The target is a DUF2218 domain-containing protein from Pseudomonas: MPESRATVSTEHAVRCVTRLCRHWSHKFQVSFDESRGEIFFDPARCVLTVIEGGLQVLIEAPDEATLDQLEPVVADHLQRMVADEALQISWQR

The starting binder is a nanobody (VHH): QLQLVESGGGLVQAGGSMRLSCAASRNVRSDEVGWHRQAPGKQRELVAKILFIIITYADSVKGRFTISRDNTKNTVYLQMNSLKVEDTAVYYCAAETFSDPELYWGQGTQVTVSS

Predicted complex (target, then binder):
Amino acid sequence: MPESRATVSTEHAVRCVTRLCRHWSHKFQVSFDESRGEIFFDPARCVLTVIEGGLQVLIEAPDEATLDQLEPVVADHLQRMVADEALQISWQR
Amino acid sequence: QLQLVESGGGLVQAGGSMRLSCAASRNVRSDEVGWHRQAPGKQRELVAKILFIIITYADSVKGRFTISRDNTKNTVYLQMNSLKVEDTAVYYCAAETFSDPELYWGQGTQVTVSS
């Protein structure tokens, strides 16, 4: 299954995970705590993992076209979770 | 502010096809955009909506209608095939944005299906 990954440096990793997962829990199936979030965009999923100095993002999707759609959506939403910090998000496949 | 403008409505014979367009004033790739319709004497009902990769259809239009999005044109489409007289209604584009929970509505476009 195609994957895309990013490691994002941020001072607000826990805020990113919890705020985004709460926002998306009204629209999608979501499971999360302060260290990890998993969002199901059936048949795709997104996993956010808090790490030292930031977070890791995984997108798993059935094809490359779906990754193309989800990468900018996830990046846009992560950026919206932190008002005063410009995130650098570089996707690796 | 988000503005939505529908186009493509009109008169069509039963069994025919028609495509509606909803032009947004900005990119809506991160928003939930959908089509609703209201027939005379009925309540407005959801027809189809799209949020990221997730698409939802009303049971009455499954297999006949297709919603799609072209982010390069900031436009959401509703392709309507195998049209029935019962599909006659005013069709409205609606969007729910990420940062504003208020629904934004277009002005609507009339679709009339004649037998």

The site is mostly helical. On the target, Trp24, Leu70, Val73 and Met81 offer nonpolar surface, as do the loop residues Phe28 and Phe41, while Lys27, Asp76 and Arg80 supply charges. Residues are numbered sequentially along each chain, not by an antibody scheme.

Every structure and outcome here comes from a prediction model, with no binding measured. Each variant is compared with the parent, meaning the best design so far, and all edits are to the binder. The first parent is the starting nanobody, which the model cannot place reliably on the target.

The first variant has lysine in place of Ser30 in CDR1 and phenylalanine in place of Ile53 in CDR2, and it ranks lower. One edit adds a charge and the other a ring, but with neither design placed reliably, contacts cannot say which is responsible.

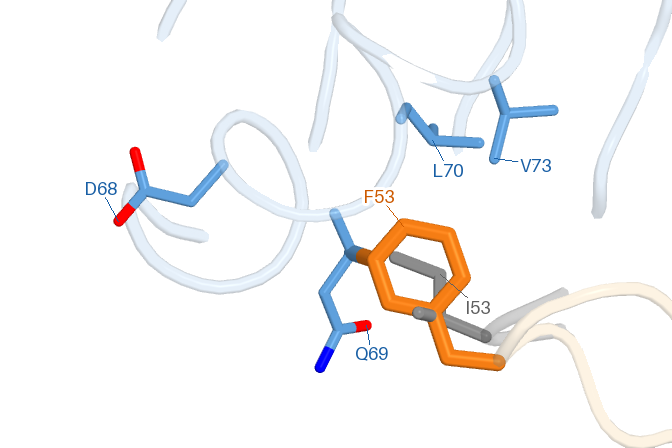
Phenylalanine in place of Ile53 near target Gln69, Leu70 and Val73, with the old binder laid onto the new pose (old side chain gray, new one orange, target residues blue). Here and below, any dashes link polar atoms that lie close in one sampled model; the text follows the consensus of the predictions, so the two can differ.

Valine in place of Ile53 comes out behind in the prediction. It keeps the branched shape and gives up one carbon, and the binder's position remains uncertain.

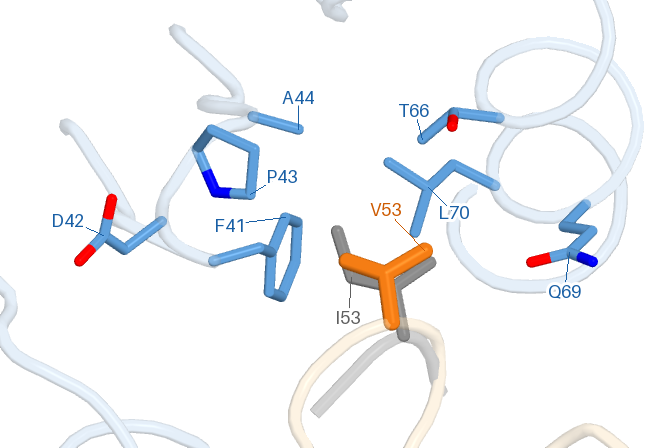
Valine in place of Ile53, beside target Phe41, Thr66, Gln69 and Leu70.

Proline in place of Phe52, in CDR2, is expected to hurt. Proline removes an aromatic ring and constrains the backbone. Either could matter, though there are no dependable contacts to check.

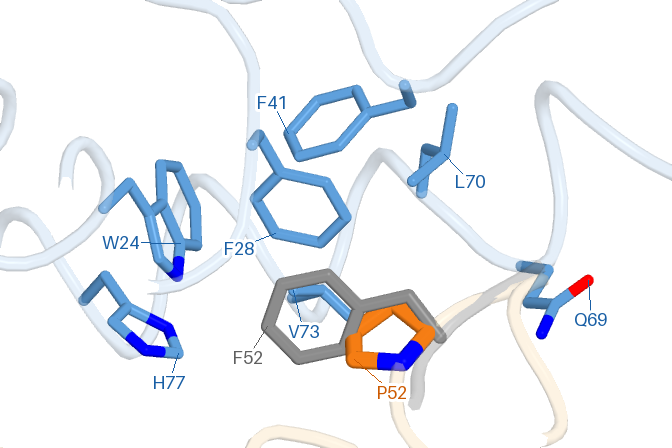
Proline in place of Phe52, with target Trp24, Phe28, Phe41 and Val73.

With tryptophan in place of Arg29 in CDR1, the binder underperforms in silico. A flexible, positive side chain becomes a bulky, neutral one, but the complex is too uncertain to show what is lost.

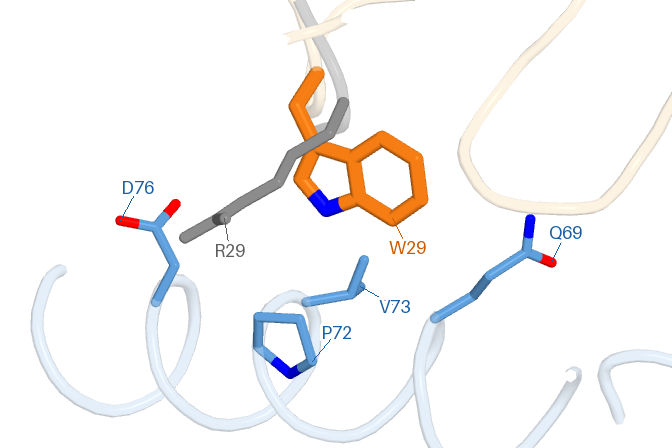
Tryptophan in place of Arg29, near target Pro72, Val73 and Asp76.

Leucine in place of Phe52, together with proline in place of Glu96 in CDR3, ranks lower. The variant loses a ring and a negative charge at once, and it offers no trustworthy interface from which to tell their effects apart.

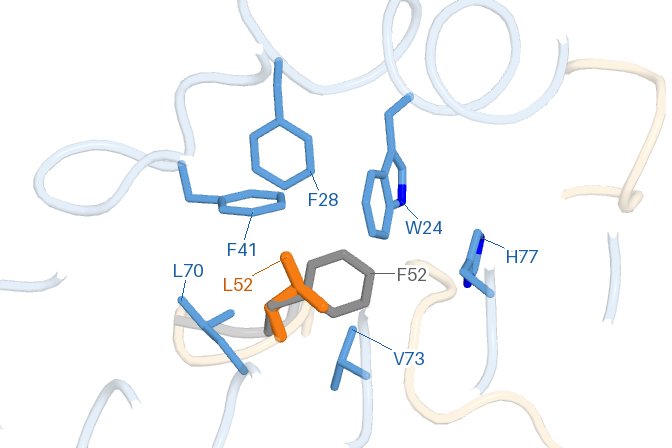
Leucine in place of Phe52, with target Trp24, Phe28, Phe41 and His77.

Leucine in place of Ile54, in CDR2, comes out ahead in the prediction. The nanobody now takes a well-defined position, with Leu54 resting against target Phe28 and Phe41. The two side chains are the same size, but leucine branches farther from the backbone, which may let it settle more easily against those rings. This variant becomes the parent.

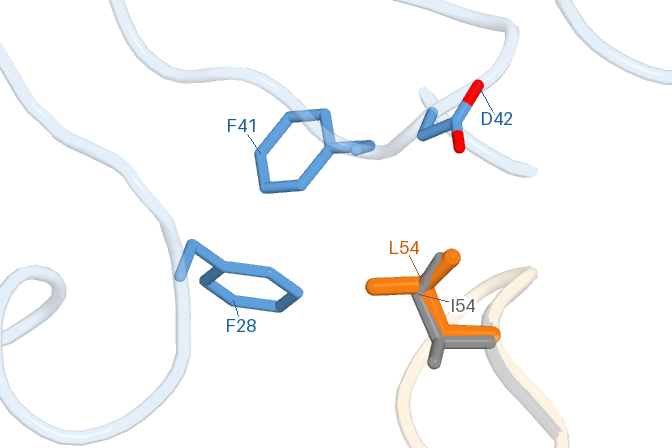
Leucine in place of Ile54, beside target Phe28, Phe41 and Asp42.

With glutamine in place of Leu51 in CDR2, the modelled interaction gets much weaker. The parent's Leu51 lies against target Lys27 and Phe28, whereas the variant cannot be placed with confidence. A polar amide is probably a poor partner for a phenyl ring and the hydrocarbon stem of a lysine.

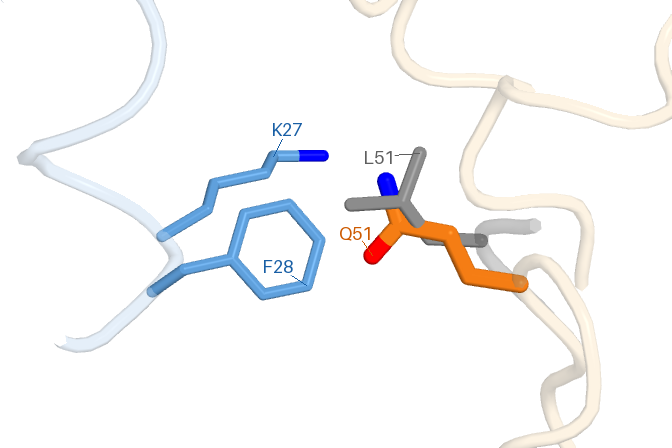
Glutamine in place of Leu51, next to target Lys27 and Phe28.

Phenylalanine in place of Ile53, this time alone, ranks lower. In the parent, Ile53 nestles among target Phe41, Thr66, Gln69 and Leu70, and after the edit the binder's placement is uncertain. Both side chains are hydrophobic, so the ring's size or shape is the likelier problem.

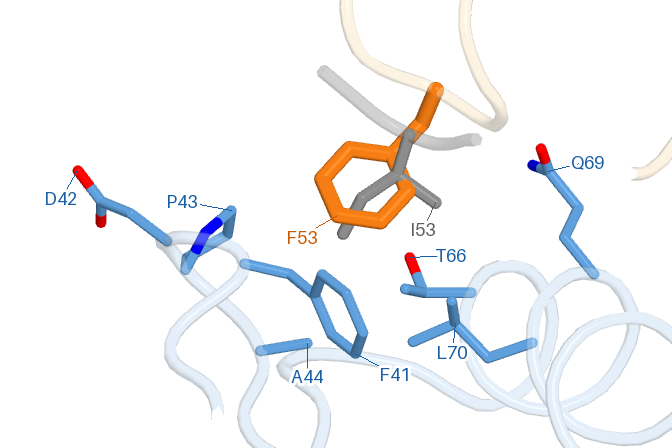
Phenylalanine in place of Ile53, with target Phe41, Thr66, Gln69 and Leu70.

A variant with asparagine in place of Ser30 and glutamate in place of Ser99 outperforms the parent in silico. Asn30 keeps the hydrogen bond that serine makes to target Asp76 and also fits against Asp76 and His77. In CDR3, where Ser99 has no lasting contact, Glu99 forms a salt bridge with target Arg80. Meanwhile, binder Leu54 loses touch with target Phe41. The closer fit, the new charge pair or both could explain the gain, and the two edits are carried forward together.

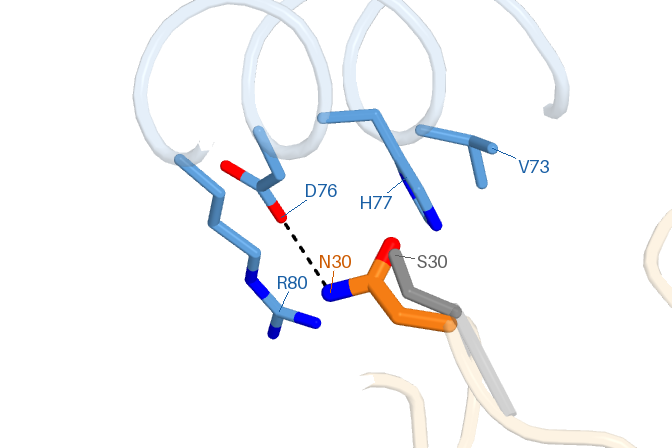
Asparagine in place of Ser30, near target Asp76, His77 and Arg80.

Lysine in place of Pro101, in CDR3, ranks far higher. Neither residue makes a steady contact with the target, so the contacts do not explain the result. Removing proline might free the loop to position its other residues better, but that is conjecture. Lys101 joins the parent.

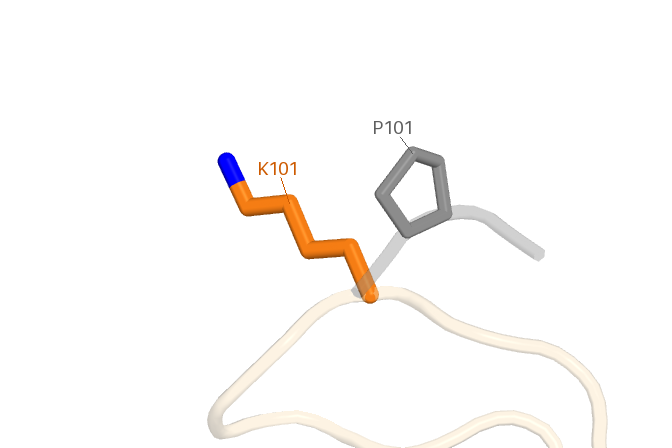
Lysine in place of Pro101, with no target residue close enough to be drawn.

Lysine in place of Arg29 comes out far behind in the prediction. Arg29 leans on target Pro72 and forms a salt bridge with Asp76, while lysine only grazes Asp76. Binder Asn30 also loses its close fit against that aspartate. New contacts appear, from binder Glu32, Phe98 and Lys101 to target Lys27, Trp24 and His26 respectively, but they do not make up the difference. Positive charge alone seems insufficient without arginine's reach and broad, flat tip.

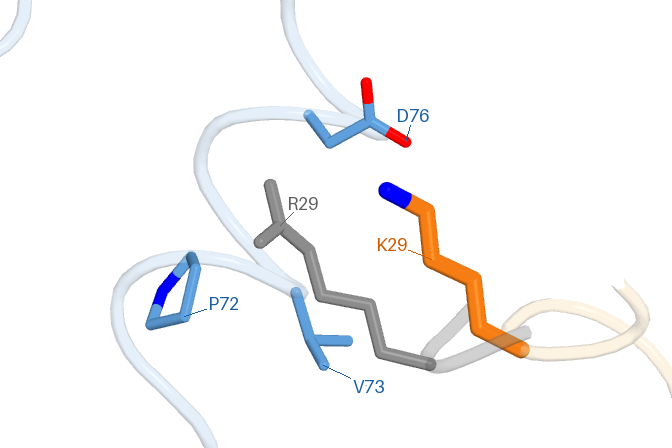
Lysine in place of Arg29, beside target Pro72, Val73 and Asp76.

Isoleucine in place of Arg29 is expected to hurt badly. A short hydrocarbon side chain cannot replace the salt bridge to target Asp76, and the model no longer settles on a binding position. Along with the tryptophan and lysine variants, this suggests a specific need for arginine.

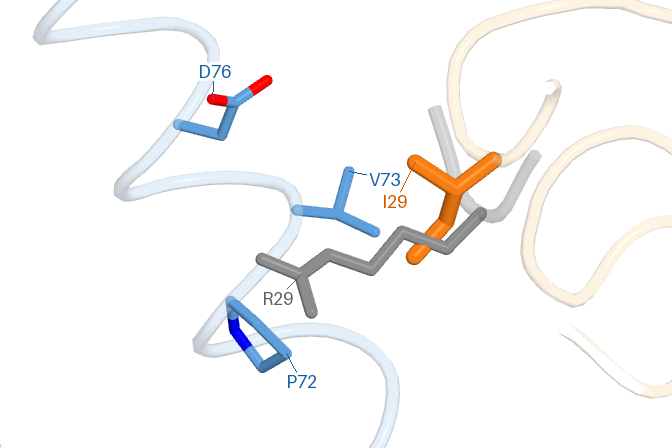
Isoleucine in place of Arg29, with target Pro72, Val73 and Asp76.

Tyrosine in place of Ile53 ranks far lower. Tyr53 keeps isoleucine's contacts with target Phe41, Thr66 and Leu70 and reaches Pro43 and Ala44. It also hydrogen bonds to the target backbone at Phe41, Asp42 and Ala44, while packing against Gln69 gives way to a backbone hydrogen bond. These contacts do not account for the drop. Fitting a large ring and burying its hydroxyl may cost more than the new bonds return, so a busier interface need not be a better one.

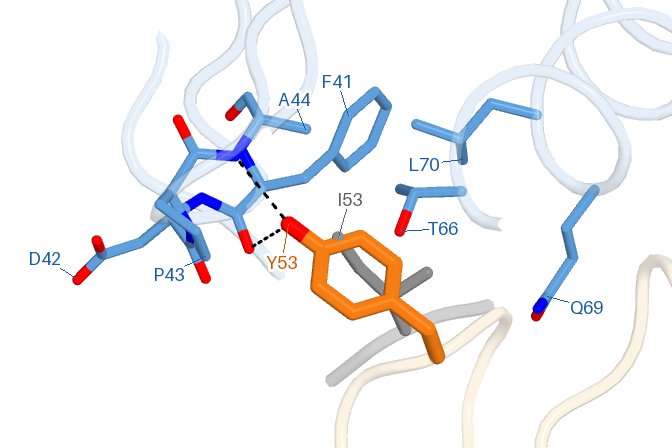
Tyrosine in place of Ile53, near target Phe41, Asp42, Pro43 and Ala44.

With alanine in place of Glu32 in CDR1 and phenylalanine in place of Leu51, the modelled interaction gets far weaker. In the parent, both positions engage target Lys27: Glu32 through a salt bridge, and Leu51 by lying against it and Phe28. The variant has no reliable placement. The missing charge, the added bulk or both could be responsible.

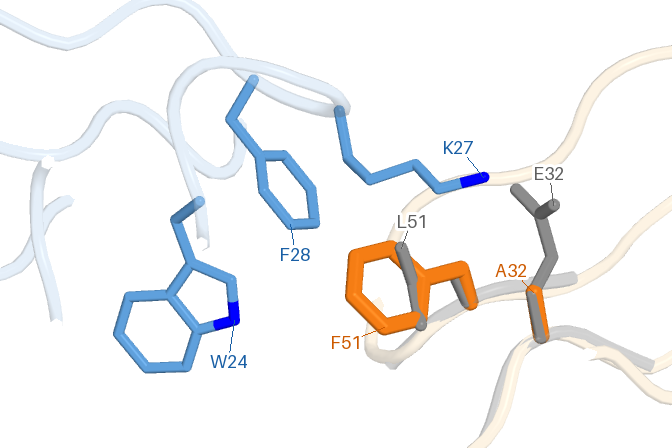
Phenylalanine in place of Leu51 and alanine in place of Glu32, with the variant laid onto the parent's pose near target Trp24, Lys27 and Phe28.

Histidine in place of Ile53, paired with asparagine in place of Phe98 in CDR3, underperforms by a wide margin in silico. The parent's Phe98 sits against target His23, His77, Arg80 and Met81, while Ile53 covers the patch around target Phe41 and Leu70. Both become more polar, and the complex is no longer well defined. Lost hydrophobic contact is a plausible cause, though it cannot be assigned to either edit.

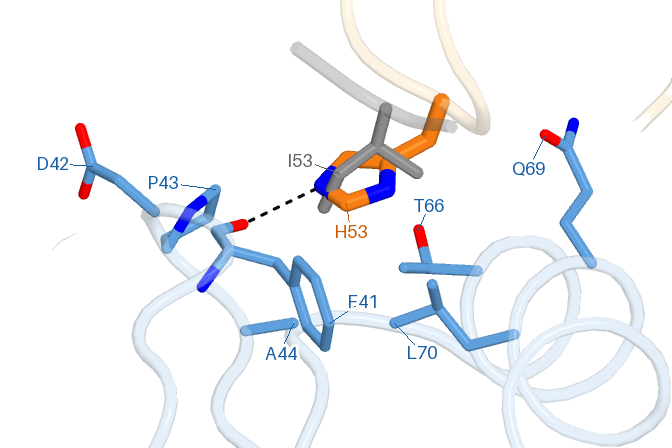
Histidine in place of Ile53, beside target Phe41, Thr66, Gln69 and Leu70.

Tyrosine in place of Phe98 comes out far behind in the prediction. The ring still meets target His77 and Arg80 but loses His23 and Met81, and binder Asn30 no longer fits closely against target Asp76. The only addition is a hydroxyl, which suggests that this spot has little room or tolerance for a polar group at the ring's tip.

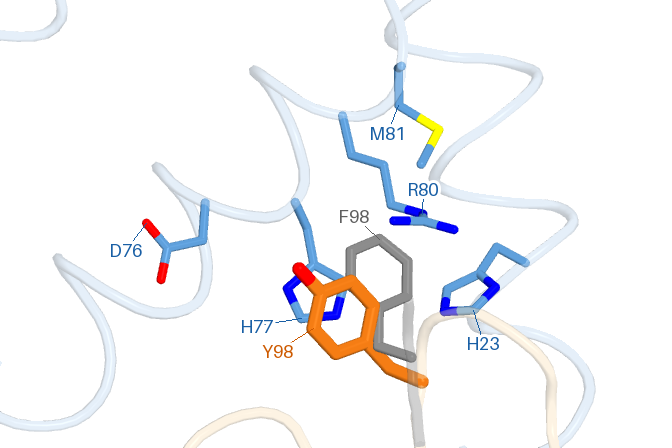
Tyrosine in place of Phe98, with target His23, His77, Arg80 and Met81.

The best design overall carries asparagine in place of Ser30, leucine in place of Ile54, glutamate in place of Ser99 and lysine in place of Pro101. It ranks far higher than the start, and its interface is predicted with confidence.

Its sequence is: QLQLVESGGGLVQAGGSMRLSCAASRNVRNDEVGWHRQAPGKQRELVAKILFILITYADSVKGRFTISRDNTKNTVYLQMNSLKVEDTAVYYCAAETFEDKELYWGQGTQVTVSS

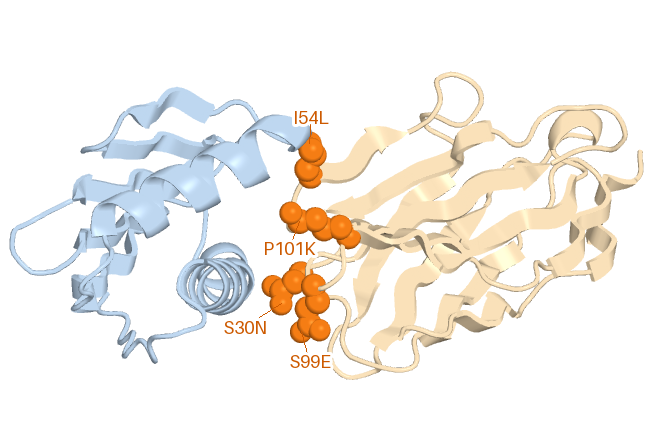
The whole final complex, with the target pale blue, the binder pale orange and the side chains that differ from the start as orange spheres.

Against this target, the predictions favor closely fitted hydrophobic side chains supported by charge pairs. In the binder's CDR2, that means leucines at 51 and 54 against target Phe28, isoleucine at 53 by target Phe41 and Leu70, and phenylalanine at 52 among target Trp24, Phe28, Phe41, Val73 and His77. CDR3 adds a plain phenyl ring at 98, reaching target His23 and Met81.

For the polar contacts, the favored design meets target Asp76 with Arg29 and a hydrogen bond from Asn30, target Lys27 with Glu32 and Glu96, and target Arg80 with Glu99. Of these positions, only 29 is tested on its own. Lysine is strongly preferred to proline at 101, despite making no steady contact in that design.

The predictions argue against replacing Arg29, even with lysine, and against glutamine at 51, proline at 52 or tyrosine at 98. At 53, both the smaller valine and the larger aromatic rings rank below isoleucine. Shape appears to matter here as much as chemical class, so even a conservative substitution can be costly.